Side-chain swaps in a minibinder against an archaeal radical SAM protein

The target was a radical SAM protein from a Thermoprotei archaeon, or possibly one domain of it.

Target sequence: MKGVVGVSHVSLSSIVEMPALVEEISQIQELDEKRWMGYQTGIETGSPRFIRKLMPFKPYPFKPEEWPEVVEEAFSISTENNWIPVAMLIVNLLGENEDDVVRTTKLVERLKDYKSLVIPFLYGP

Starting binder sequence: MIKVIPLYGLDPEEKEEALKELLEITDEIYAGDPKVARRIKRFVRLMYEIFRKSPNAYPKFVFIS

Modelled complex:
Amino acid sequence: MKGVVGVSHVSLSSIVEMPALVEEISQIQELDEKRWMGYQTGIETGSPRFIRKLMPFKPYPFKPEEWPEVVEEAFSISTENNWIPVAMLIVNLLGENEDDVVRTTKLVERLKDYKSLVIPFLYGP
Amino acid sequence: MIKVIPLYGLDPEEKEEALKELLEITDEIYAGDPKVARRIKRFVRLMYEIFRKSPNAYPKFVFIS
Repeated sequence: MKGVVGVSHVSLSSIVEMPALVEEISQIQELDEKRWMGYQTGIETGSPRFIRKLMPFKPYPFKPEEWPEVVEEAFSISTENNWIPVAMLIVNLLGENEDDVVRTTKLVERLKDYKSLVIPFLYGP
Repeated sequence: MIKVIPLYGLDPEEKEEALKELLEITDEIYAGDPKVARRIKRFVRLMYEIFRKSPNAYPKFVFIS
């Protein structure tokens, strides 16, 4: 077991907006390669279409079309500062189509090499 | 019902067994909608392939039915 602290929900947009704050918190918590801080967050979907339809303010201040890039940048900033996203996906919600799911898969492939816990929540009928 | 299937901390044989379990659960949950079952199984297989090669990702699947 390693020292993992911090279970607060943090938005991915906030990380991208304030990377200097992420770095400062990492320094205060004395994080390094052997001491990481986990945080809970939501990716939800990798589809700008579905973000726009379901939760258009999720990416604020960024636009829904920027969401995949916001997510990846937040993961990059997190890894650079020894933060571990515990990142949730929502799959098979009403109104989601095949292309939306493909886009989520493509986003996950872009994220695969960052340290993270990725949790798809698969909704049934 | 909530079922949780982690895909991390497993050797290759255990990962294959976890995949079989994931696909079986998917067929059970989505039995009434074969199109959705196929879509979700494809998603599960793609996620498996992505993560079995990744040393830094720790996926776990949560089914809510």

Every structure here was computed, and every effect on binding is a prediction judged from the modelled interface, with nothing measured.

The I50V mutant was predicted to bind more weakly than the starting design. On the binder's second helix, I50 had rested against V108, E109 and K112 of a target helix. Valine keeps the branched shape but is a methylene shorter, so it may have fallen short of that surface. The mutant gave no reliable pose in which to check this.

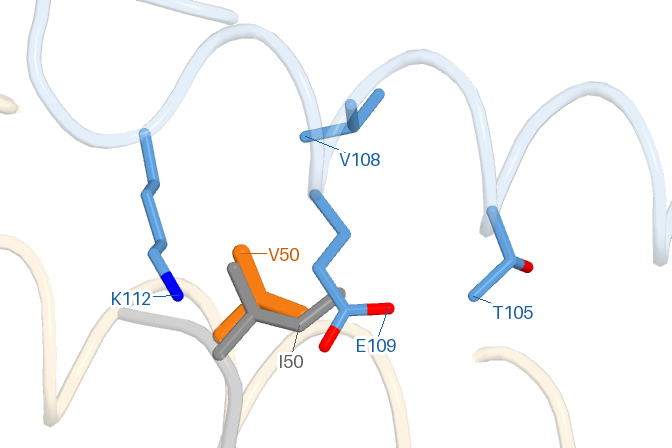
I50V beside target T105, V108, E109 and K112, with the old side chain in gray, the new one in orange and target residues in blue. Each close-up shows one of several predicted models, with close polar atoms joined by dashes; the text follows the consensus of the predictions, so the two can differ.

With Y30F in place, the binder matched the starting design in predicted binding. Y30, on the first helix, had lain against target Y123, G124 and P125 and hydrogen-bonded to the Y123 backbone. Phenylalanine lost that bond but kept the packing and added target N92, while binder Y8 picked up target L117. The ring seemed to matter more than its hydroxyl, but with no net gain the tyrosine stayed.

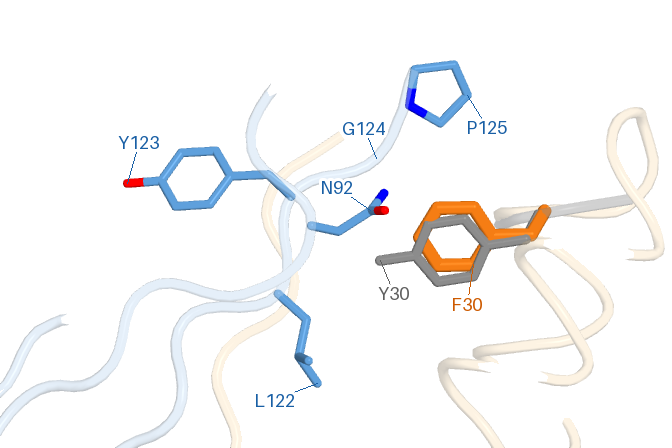
Y30F with target N92, L122, Y123, G124 and P125.

Swapping in I40H was expected to make the binder hold the target far less strongly. I40, on the second helix, had touched target N92, and with histidine the complex could not be modelled with confidence. A flat, polar ring was probably a poor substitute for an aliphatic side chain so close to the target's hydrophobic V91 and L122.

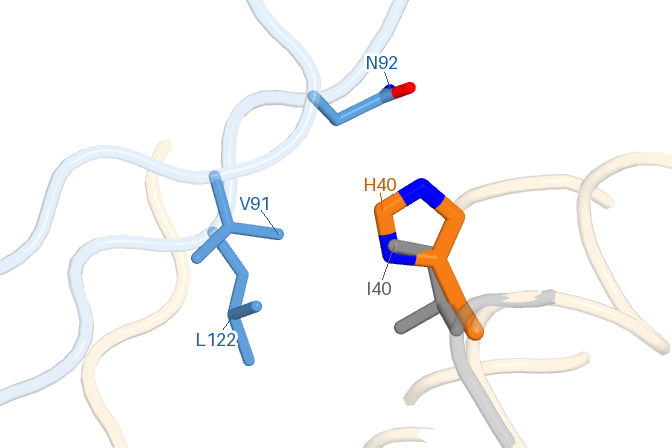
I40H laid onto the earlier design's pose, with target V91, N92 and L122.

The Y58K mutant showed stronger predicted binding than the starting design. Y58, in the binder's second strand, had made a backbone hydrogen bond with target S116 and leaned on L117. Lysine gave up that packing, but its backbone paired with target V118 as well as S116. Binder Y8 now covered target L117, and binder A57 met target K112. Removing the bulky ring may have let the strands settle together more closely. This became the best design so far.

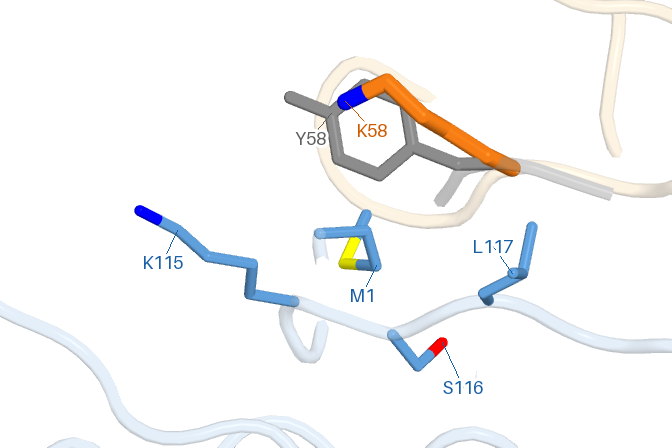
Y58K with target M1, K115, S116 and L117.

Carrying I64F, the binder underperformed the best design so far in the prediction. Near the end of the same strand, I64 had sat against target F121 and Y123, its backbone bonded to L122 and G124. Phenylalanine kept all of this, so the contacts did not explain the drop. Isoleucine's beta-branching favors strand geometry, which may have counted for more than an extra aromatic ring.

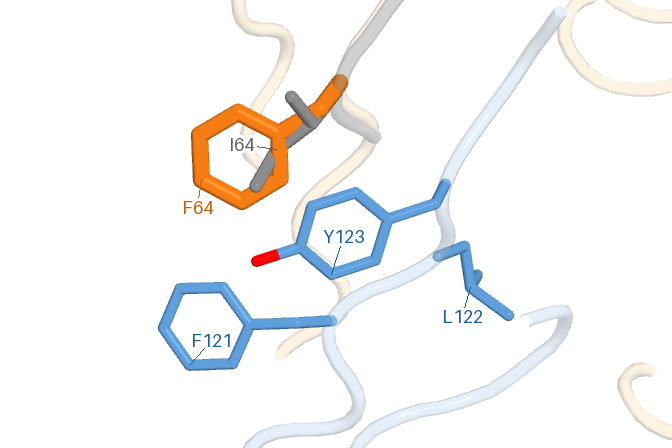
I64F with target F121, L122 and Y123.

Given the P55K swap, the binder was predicted to bind about as strongly as the best design so far. P55, in the loop between the second helix and the second strand, had only grazed target D113. Lysine might have paired with that acid, but it found no lasting partner. Elsewhere, binder R39 gained a hydrogen bond to target N92, to no overall benefit, and the swap was not kept.

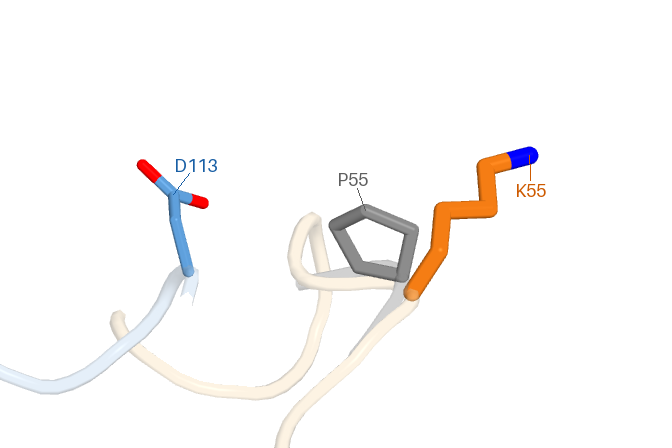
P55K near target D113.

The F43V mutant was expected to bind far more weakly than the best design so far. F43 had reached from the second helix into a hydrophobic patch formed by target V91, V101, P120 and L122, where the target's helix meets its strands. No dependable pose emerged with valine. It is hydrophobic too, but probably much too short to fill the space the ring had occupied.

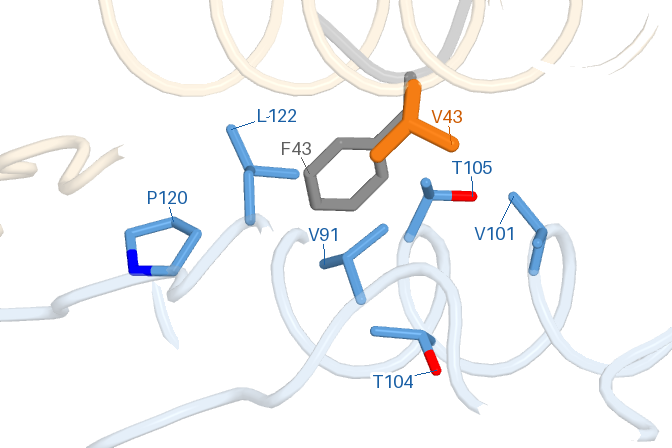
F43V with target V91, V101, T104, T105, P120 and L122.

With K60G, the binder's computed binding fell below that of the best design so far. K60 had bonded through its backbone to target V118 and lain against I119, whereas glycine lost the bond and merely brushed I119 and P120. The change spread: binder F51 traded target V108 for P120, binder N56 gained target K115, and binder Y8 and I50 let go of target L117 and K112, respectively. Glycine's flexibility and lack of a side chain likely loosened the strand pairing.

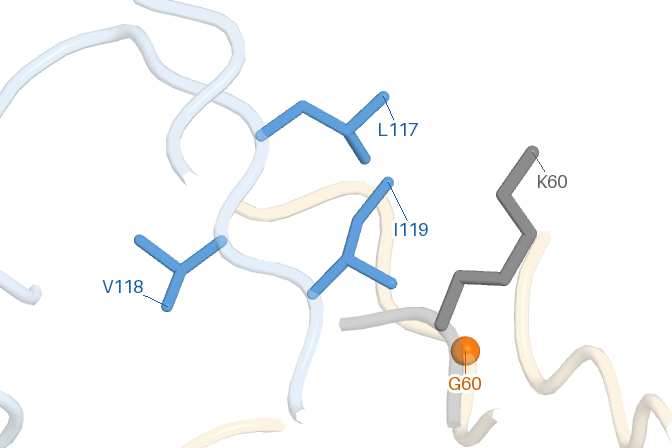
K60G with target L117, V118 and I119.

The I50W swap was predicted to make the binder attach far less strongly than the best design so far. In that design, I50 lay against target E109 and K112, and tryptophan left the binder without a convincing pose. The large indole probably could not fit between the helices. Since valine had also done worse, this position seemed to need a side chain close to isoleucine in size.

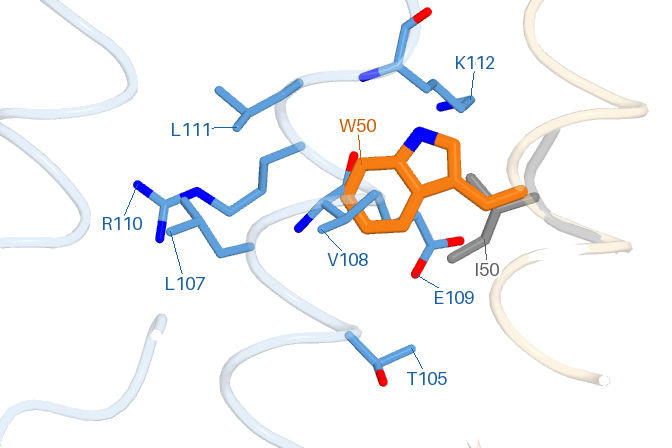
I50W laid onto the earlier design's pose, with target T105 and L107 through K112.

The F43R mutant had far weaker predicted binding than the best design so far. It replaced the ring seated among target V91, V101, P120 and L122 with a flexible, charged side chain, and no trustworthy complex resulted. Burying a charge there would be costly, and nearby target acids such as E98 apparently offered no rescue. Together with the valine result, this suggested that the patch needed both bulk and hydrophobicity.

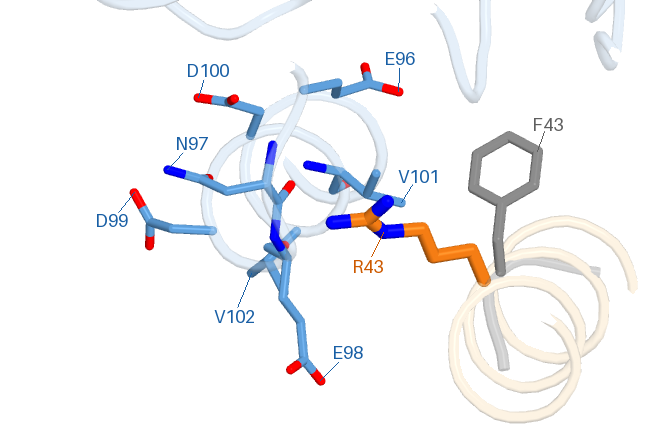
F43R laid onto the earlier design's pose, with target E96 through V102.

With P59K in place, the modelled binder fell far short of the best design so far. P59 sat within the pairing strand, in only glancing contact with target V118. The lysine mutant could not be placed reliably, so its contacts offered no explanation. A long, charged side chain may have been hard to accommodate so close to the paired strands.

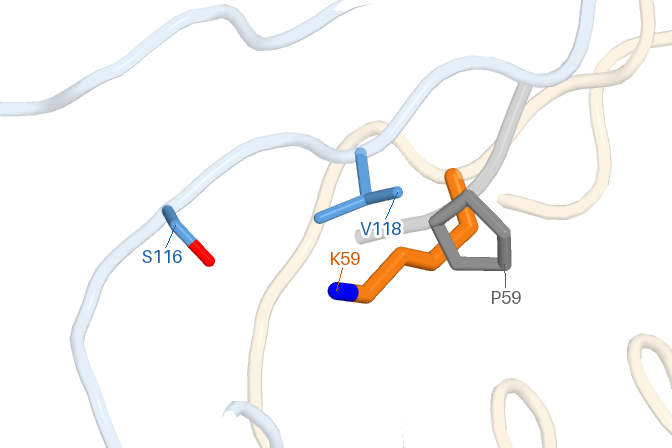
P59K with target S116 and V118.

Changed by P59A, the binder was predicted to bind far more strongly than the best design so far. Like proline, alanine made little contact itself, just skimming target L117 and V118. The gains came elsewhere, as binder I40 and F61 settled onto target L122 and binder I50 regained target V108. Proline restricts the backbone, and removing it may have let the whole binder seat better. Lysine had removed it too, so the replacement apparently also had to be small or uncharged. P59A was carried forward alongside Y58K.

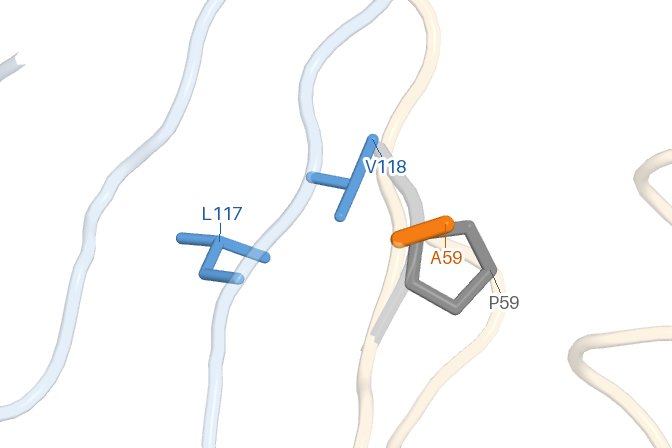
P59A with target L117 and V118.

The P55E mutant was expected to bind far more weakly than this new best design. Neither proline nor glutamate held a stable contact with the target, yet the interface shifted. Binder Y8, I40 and F51 lost target L117, L122 and V108, respectively, while binder Y30 and R39 gained target N92 and binder I40 gained target V91. Lysine had been tolerated here, albeit before P59A, so loss of proline alone seemed an unlikely cause. Repulsion from target D113 was possible, but the contacts did not establish it.

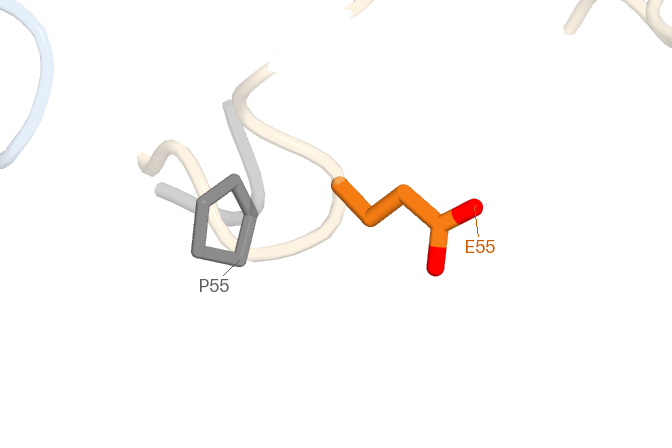
P55E with the old binder laid onto the new pose, and no target residue close enough to be drawn.

With K20E, the binder was level with the best design so far in predicted binding. This position on the first helix had no persistent target contact with either side chain, and the only addition was binder Y30 touching target N92. Reversing a charge away from the interface seemed to matter little, and K20 was retained.

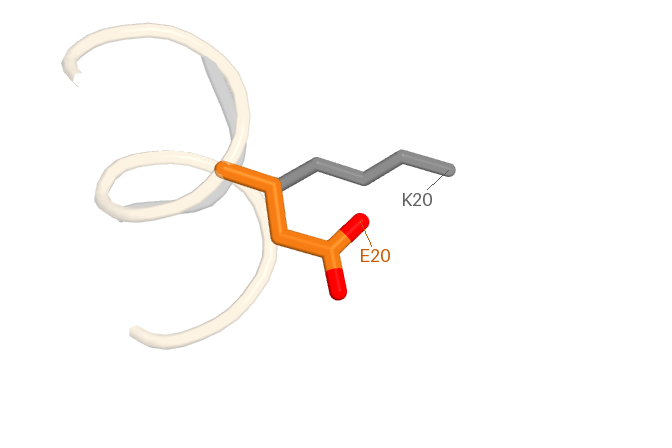
K20E, with no target residue close enough to be drawn.

Given S54N, the binder was computed to bind more strongly than the best design so far. In the loop after the second helix, S54 had hydrogen-bonded to the backbone of target K112, and asparagine did the same. Binder R39 gained target N97, while binder I40 left target N92, binder A57 left target K112, and binder N56 lost its bond to the target's D113 backbone. These changes did not readily account for the improvement, though the longer amide may have reached K112 with better geometry. S54N joined Y58K and P59A.

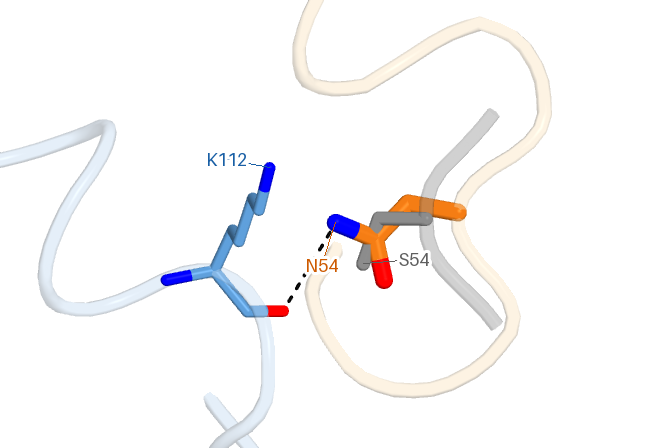
S54N with target K112.

The I29Q mutant was predicted to bind on a par with the best design so far. I29, on the first helix, had scarcely reached target G124 and P125. Glutamine's amide hydrogen-bonded to the backbone of target L122, and the side chain lay against G124, which binder Y30 no longer touched. The gain and loss may have cancelled, and the swap was not adopted.

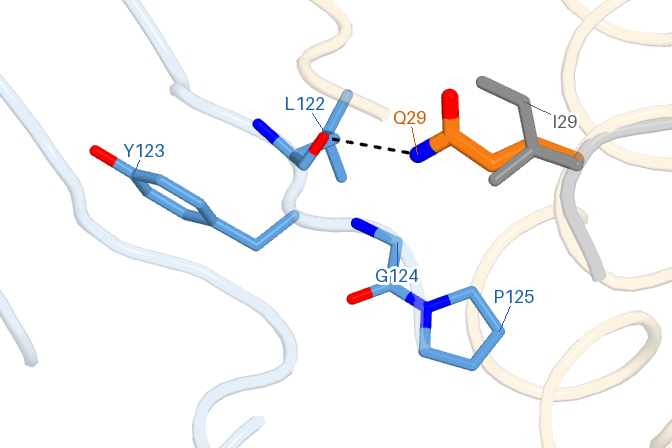
I29Q with target L122, Y123, G124 and P125.

With K60M in place, the binder equalled the best design so far in the prediction. Methionine kept both the backbone bond to target V118 and the packing against I119. Set beside the glycine result, this suggested that the position needed a side chain able to support the strand and cover I119, while the charge mattered little. K60 stayed.

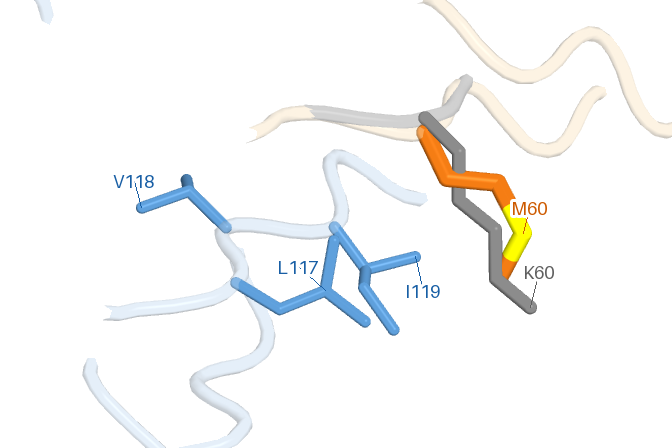
K60M with target L117, V118 and I119.

The best design overall was S54N/Y58K/P59A, which had a confidently modelled interface and was predicted to bind far better than the starting design.

Final binder sequence: MIKVIPLYGLDPEEKEEALKELLEITDEIYAGDPKVARRIKRFVRLMYEIFRKNPNAKAKFVFIS

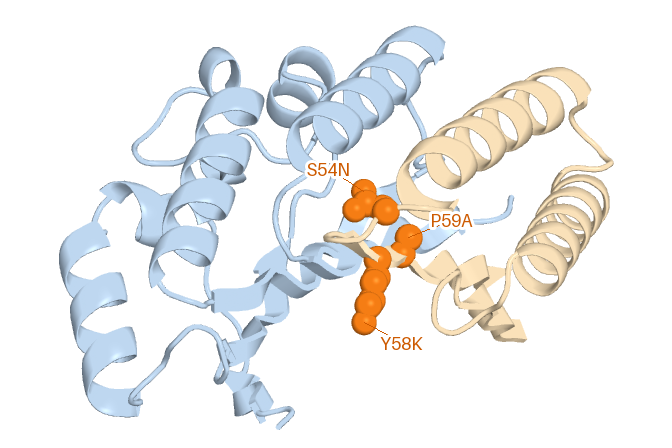
The whole final complex, with the target in pale blue, the binder in pale orange and the side chains that differ from the start as orange spheres.

Taken together, the predictions favored a binder that laid a strand alongside target residues S116 to G124, paired through the backbones of binder K58, K60, V62 and I64. Along that strand they preferred lysine to tyrosine at 58, a small alanine at 59, a long side chain such as lysine or methionine at 60, and isoleucine over phenylalanine at 64.

They also favored a closely fitted hydrophobic face on the binder's second helix, with the large F43 ring among target V91, V101, P120 and L122, an aliphatic I40 against target L122, and a medium-sized I50 against target V108 and E109. Binder L46, M47 and F51 completed that face, though they were never varied. At the edges, asparagine at 54 suited the target's K112 backbone, and either aromatic ring tried at 30 served against target Y123 to P125.

The changes to avoid, by these predictions, were shrinking or charging F43, resizing I50 in either direction, and placing histidine at 40, glutamate at 55, lysine at 59 or glycine at 60.